Designing a minibinder against an Lsr2 family protein

The surface this binder covers has three parts: an acidic loop with a leucine in its middle, one face of a helix with several polar side chains, and a patch of hydrophobic residues on strands. It belongs to an Lsr2 family protein from Actinomycetes, and the binder is a helical miniprotein of 82 residues.

Target sequence: MVQKVEVLLVDDLDGGKADEIVTFSLDGVQYEIDLSSEHAAQLREELARYVGAARKVPGRRGRRPGRKAAAGQPSSREVREWAKSQGIEVSERGRIPQDVYVKFQEARG

Starting design: SNMSPKEIEREANRQIDAMVRDIRRGMRAGASAKELPGSLLIAAVLIIAAFAGAPVLVRRRIKRRYHEAYRQMKREIEEAAQ

Computed backbone of the complex, before any changes:
Amino acid sequence: MVQKVEVLLVDDLDGGKADEIVTFSLDGVQYEIDLSSEHAAQLREELARYVGAARKVPGRRGRRPGRKAAAGQPSSREVREWAKSQGIEVSERGRIPQDVYVKFQEARG
Amino acid sequence: SNMSPKEIEREANRQIDAMVRDIRRGMRAGASAKELPGSLLIAAVLIIAAFAGAPVLVRRRIKRRYHEAYRQMKREIEEAAQ
Repeated sequence: MVQKVEVLLVDDLDGGKADEIVTFSLDGVQYEIDLSSEHAAQLREELARYVGAARKVPGRRGRRPGRKAAAGQPSSREVREWAKSQGIEVSERGRIPQDVYVKFQEARG
Repeated sequence: SNMSPKEIEREANRQIDAMVRDIRRGMRAGASAKELPGSLLIAAVLIIAAFAGAPVLVRRRIKRRYHEAYRQMKREIEEAAQ
């Protein structure tokens, strides 16, 4: 067996070493954030106050955004593909509604 | 709201600057060293979430700026706690 690959997660807050991936949802969009164990514990502690005050809504988990952007500027095709993954109806032709574009911009990480 | 990629970058920079200003104001006002790290973390997470949908080039610019600001604020909080 020959394996020399180490998987290094980079902490999204400070660029240091991350130890785990934490997921959360905000306004129906699911996010993943790579955090050190210290940051992950702090995030969960800070969020506990809000979670304890909130009502849980069945079926309200965030969906994954479409694929990660490969590079450069988003194309109309990329935005339409993302919209389909979110269950948003868009035409295959013509201009993309600004509302869809804004949602796409908000969803990309 | 309907924001262009350039407007997104400008708004992100405003939020990063506001995060820095709020943390420094908290330190000057005597906020506890226990509360400030949590406040910094939550503000940073919200900035990441707010701009997760930004175009790749804009997101890279935003990440570089907030990593630097986050590390600087974390260091200042730790120094103030000593």

Nothing here is measured: the structures are predicted, and every effect on binding reflects how a model scores the interface.

At the start, binder helix 2 lays a row of nonpolar side chains across the target's helix and strands, while binder helix 3 runs along the target's loop, D12 to G15. Each candidate makes a substitution in the best design so far, called the reference, and is compared with it.

1. What happens with P37E, which replaces a proline in binder helix 2 with glutamate? Result: The candidate is superior by the score and becomes the reference. Both residues only graze target Q42, so the contacts do not explain the gain. Proline lacks the amide hydrogen that helical hydrogen bonding uses, and its removal may help the local backbone.

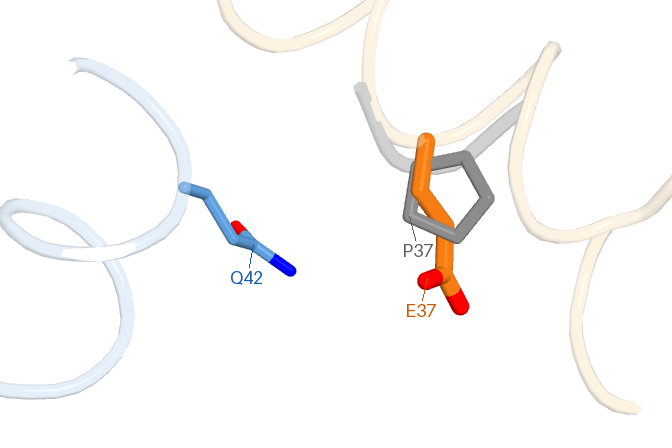
P37E beside target Q42, with the old side chain in gray, the new one in orange and the target residue in blue. Throughout, dashed lines are the polar contacts of just the one model drawn; only those that persist from model to model count as bonds in the text.

2. How does Y70F fare, taking the hydroxyl off a tyrosine in binder helix 3? Result: By the score it is about level with the reference, which keeps Y70. Phenylalanine still rests against target L13, D14 and H39, but gives up the hydrogen bond to H39. That bond apparently adds little.

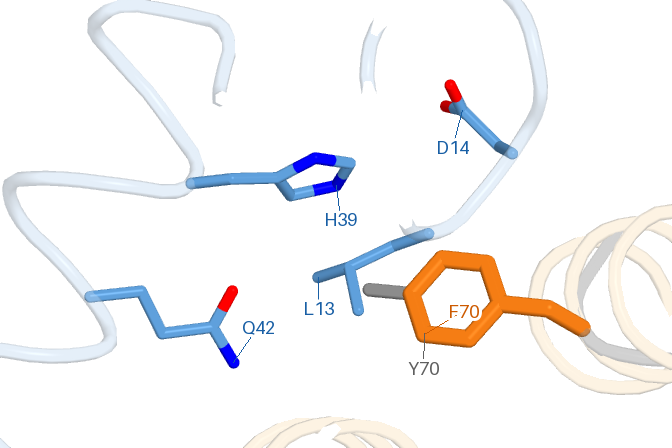
Y70F with target L13, D14, H39 and Q42.

3. What about Y70Q, a flexible amide at the same position? Result: This candidate is far inferior by the score and is dropped. The model cannot place it reliably on the target, so there are no new contacts to interpret. Since phenylalanine is tolerated, the likely loss is the ring lying against target L13, D14 and H39.

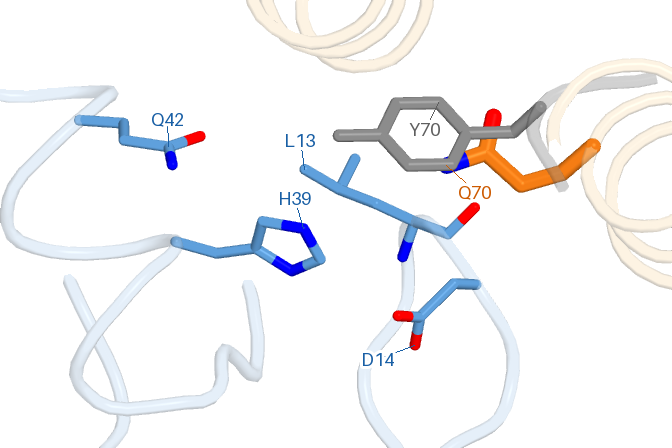
Y70Q with target L13, D14, H39 and Q42.

4. What follows from Y66L, which trades another helix 3 tyrosine for leucine? Result: It is far superior by the score, and the reference now carries P37E+Y66L. The tyrosine hydrogen bonds to the backbone of target D12 and leans on L13, whereas leucine only brushes them. Elsewhere, binder V45 gains packing against target L13, and binder R71 loses its packing against D14. The smaller side chain may let the target's leucine settle against helix 2.

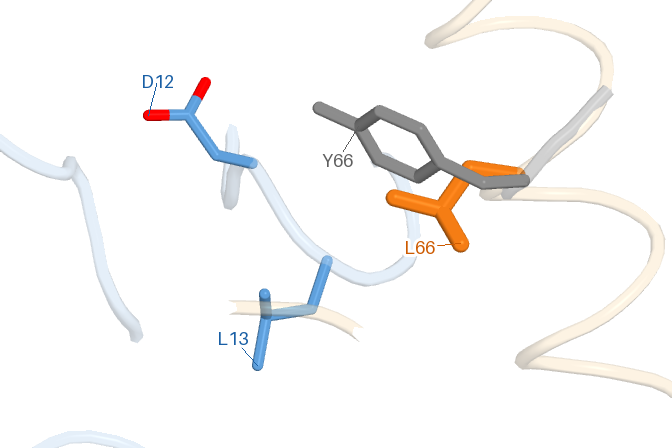
Y66L near target D12 and L13.

5. How does I42L compare, moving a side-chain branch in binder helix 2? Result: The two designs score about the same, and I42 stays. Either isomer lies against target E46, which suggests that this contact does not depend on where the side chain branches.

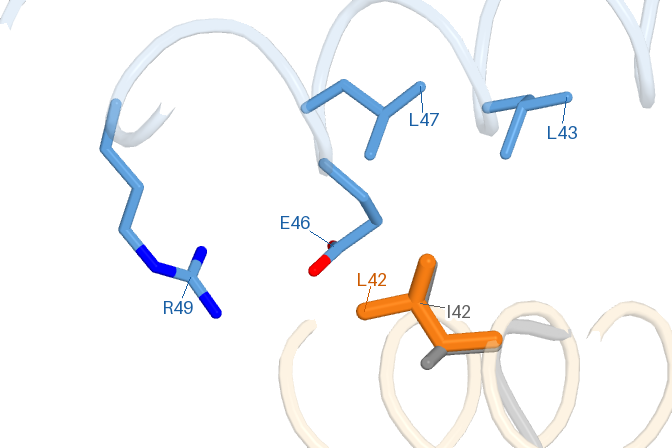
I42L with target L43, E46, L47 and R49.

6. What does K63P do, putting proline in place of a helix 3 lysine? Result: The score marks it as inferior, so K63 is kept. The salt bridge to target D12 disappears, proline makes no lasting contact, and binder V45 loses its packing against target L13. Both the missing charge and a distorted helix could contribute, and this candidate cannot separate them.

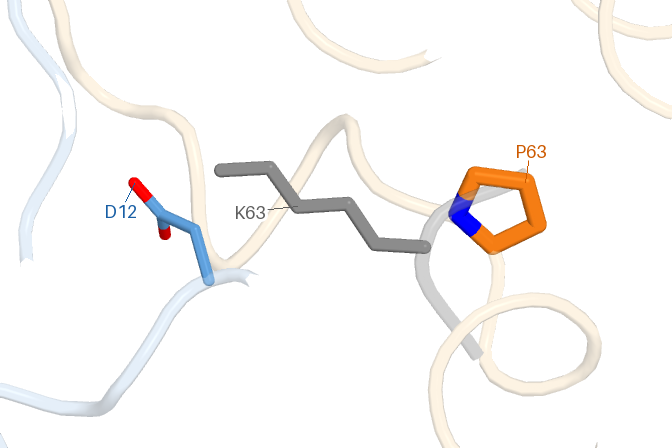
K63P beside target D12.

7. Where does H67N stand, with asparagine replacing a helix 3 histidine? Result: It is comparable by the score, and the reference is unchanged. Histidine hydrogen bonds to the backbone of target D12 and touches L13, D14 and G15. Asparagine bonds to the backbones of D12 and L13 and packs only against D14, where binder R71 also regains packing. The new contacts may offset those lost with the ring.

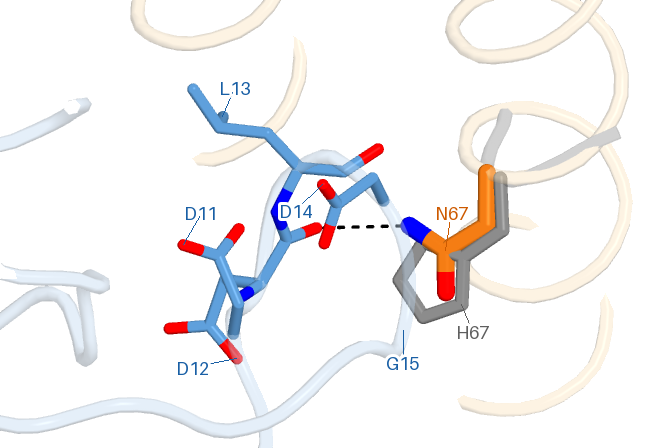
H67N with target D11, D12, L13, D14 and G15.

8. What comes of E68K, a charge reversal in binder helix 3? Result: The score hardly moves, and E68 remains. Neither side chain keeps up a contact with the target. A positive charge might seem to suit an acidic surface, but it appears to offer nothing where it has no partner.

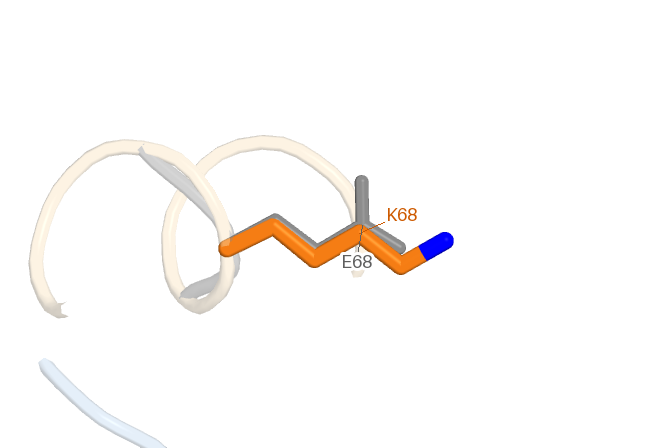
E68K with the old binder laid onto the new pose and no target residue close enough to draw.

9. How does V45S turn out, placing a small polar residue in helix 2? Result: It is inferior by the score and is set aside. In the reference, valine nestles against target L13, F24 and I33, linking the loop to the strands. Serine merely skims L13, I33 and L43. It probably leaves this hydrophobic site underfilled, with a hydroxyl poorly suited to its surroundings.

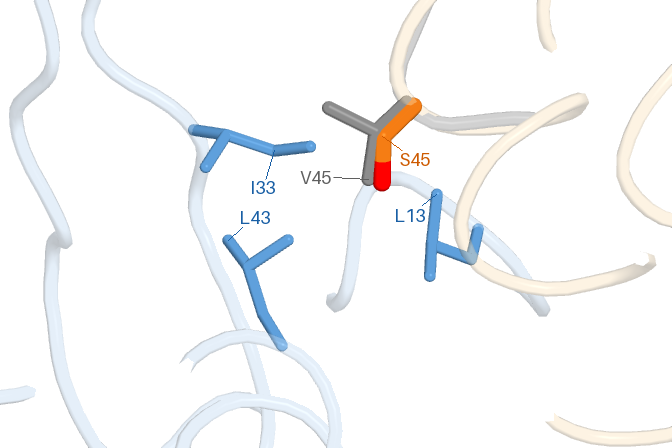
V45S with target L13, I33 and L43, the old binder laid onto the new pose.

10. What is the effect of E37D, which shortens the acidic side chain in helix 2? Result: The candidate scores on a par with the reference, so E37 is retained. In the current reference, E37 makes a backbone hydrogen bond to target Q42, while aspartate has only a glancing contact there. Neither that bond nor the longer side chain seems essential.

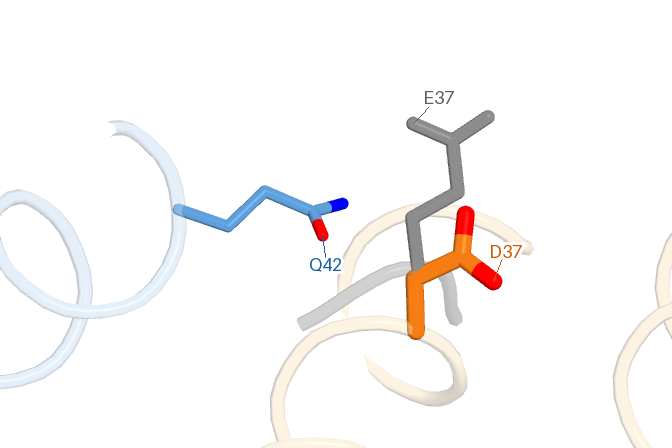
E37D beside target Q42.

11. What happens when L41R brings a long, charged side chain into helix 2? Result: By the score it is far inferior, and L41 stays. Leucine fits among target L13, H39, Q42 and L43. Arginine keeps contact with H39 and Q42, adding a hydrogen bond to Q42 and a salt bridge to E46, but it leaves both target leucines. Although binder V45 picks up L43, the new contacts apparently cannot repay the lost hydrophobic packing.

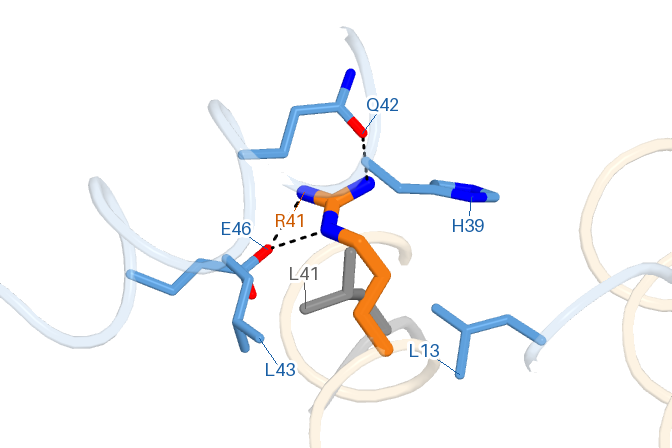
L41R among target L13, H39, Q42, L43 and E46.

12. How does R71F fare, exchanging a helix 3 arginine for an aromatic ring? Result: This substitution is inferior by the score and is not carried forward. Arginine hydrogen bonds to the backbone of target D14. The phenylalanine side chain has no donor and finds no stable contact, which plausibly leaves this end of the loop less well held.

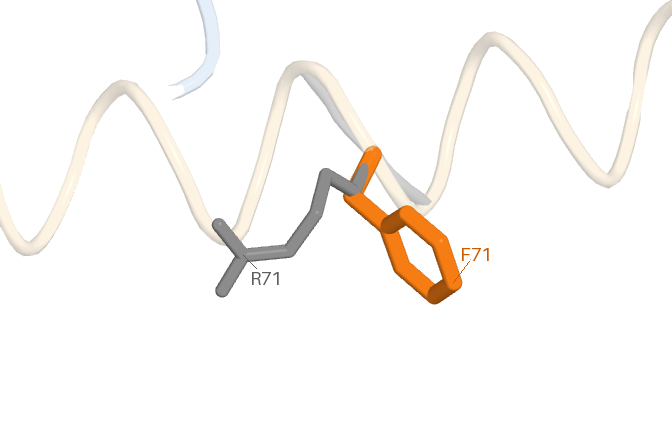
R71F with the old binder laid onto the new pose and no target residue near enough to show.

13. What does L66W bring, with tryptophan at this helix 3 position? Result: The candidate is far inferior by the score, leaving L66 in place. Tryptophan presses on target L13, which leucine hardly reaches, and binder V45 loses its own packing against L13. Tyrosine shows the same pattern, so a bulky ring here probably keeps the target's leucine from its better seat against helix 2.

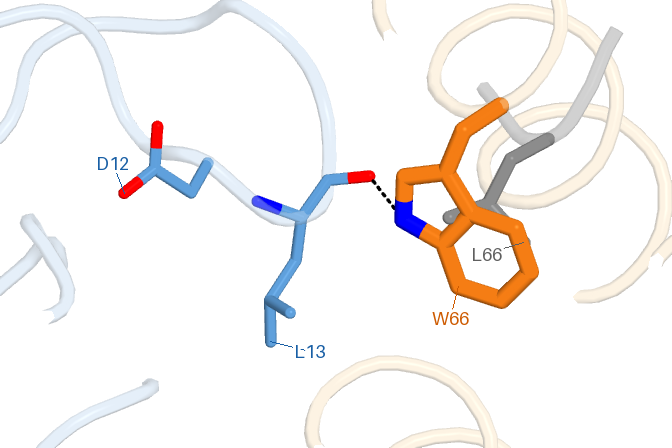
L66W near target D12 and L13.

14. And what of Y70T, a short, branched side chain with a hydroxyl in helix 3? Result: It proves far inferior by the score, and Y70 is kept. Threonine still contacts target L13 and D14 and adds a hydrogen bond to the L13 backbone, but it no longer reaches H39. Together with the phenylalanine and glutamine candidates, this suggests a need for an aromatic ring spanning the target's loop and helix.

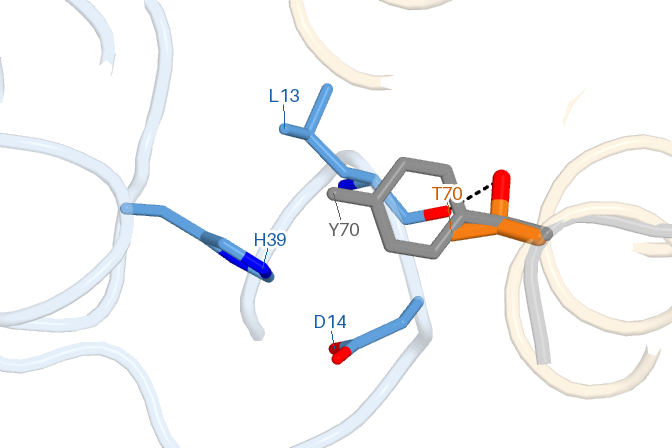
Y70T with target L13, D14 and H39.

15. How does K34R compare, swapping one positive residue for another in helix 2? Result: There is little to choose between them by the score, and K34 stays. Both form a salt bridge with target E45, so either charged group seems to serve. Because both keep the bridge, the comparison does not tell us what it is worth.

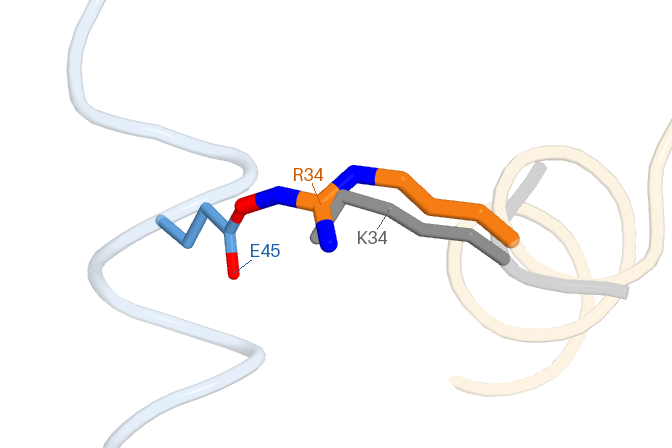
K34R beside target E45.

16. Where does H67Q land, with glutamine facing the target's loop? Result: It roughly ties the reference by the score, and H67 remains. Glutamine preserves the hydrogen bond to the backbone of target D12 and the packing against L13 and D14. Contact with G15 goes, while binder R71 gains packing against D14. Histidine, asparagine and glutamine all bond to the D12 backbone, which may be why they are interchangeable.

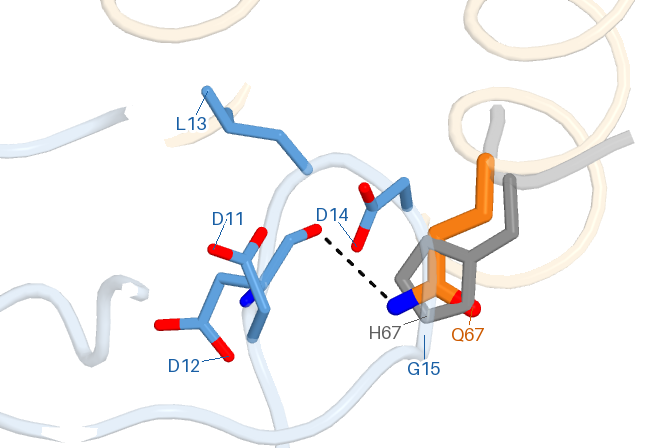
H67Q with target D11, D12, L13, D14 and G15.

17. What follows from R71N, a shorter, neutral side chain in helix 3? Result: The score is essentially unchanged, and the reference keeps R71. Asparagine maintains the hydrogen bond to the backbone of target D14 and also packs against that residue. Set beside the phenylalanine candidate, this suggests that hydrogen bonding matters more here than positive charge.

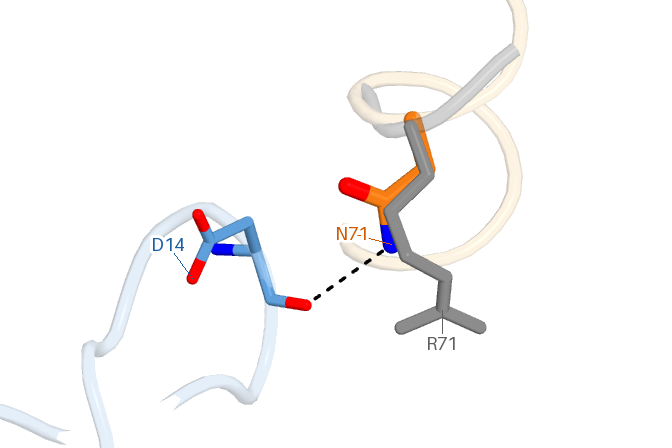
R71N beside target D14.

The best design overall is P37E+Y66L. It is far superior to the starting design by the score, and its interface is predicted with confidence.

Final design: SNMSPKEIEREANRQIDAMVRDIRRGMRAGASAKELEGSLLIAAVLIIAAFAGAPVLVRRRIKRRLHEAYRQMKREIEEAAQ

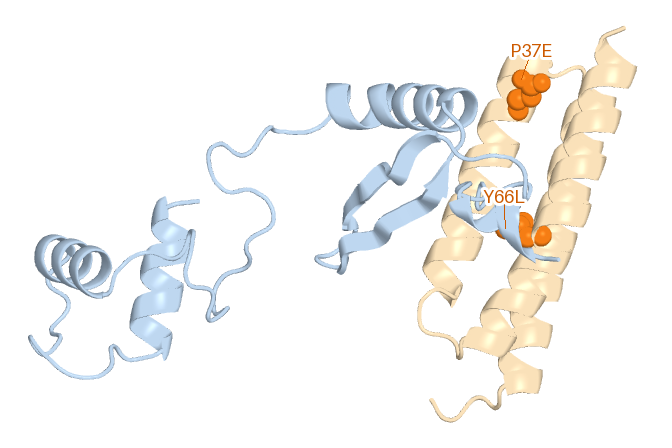
The whole final complex, with the target in pale blue, the binder in pale orange and the side chains from P37E+Y66L as orange spheres.

So what does this target want from a binder? The predictions favor a hydrophobic center built around target L13. Binder L41 joins that leucine to the target's helix, V45 joins it to F24 and I33 on the strands, and an aromatic ring at binder position 70, tyrosine or phenylalanine, reaches from the loop to H39. At binder position 66 they favor leucine over larger rings, even though it touches the target less. Binder I48, A49 and A52 extend the modelled interface over target D12, I33 and Y31, but remain untested.

Around this center, the predictions favor side chains that hydrogen bond to the loop's backbone: histidine, asparagine or glutamine at binder position 67, and arginine or asparagine at 71. Binder K63 pairs with target D12, and lysine or arginine at binder position 34 pairs with target E45. Either acidic residue suits binder position 37, and either isoleucine or leucine suits 42.

The binder choices to avoid, by these predictions, are proline at 37 or 63, arginine at 41, serine at 45, a bulky aromatic at 66, a smaller polar residue at 70, and phenylalanine at 71. Extra polar contacts are not expected to help when they come at the cost of packing around target L13.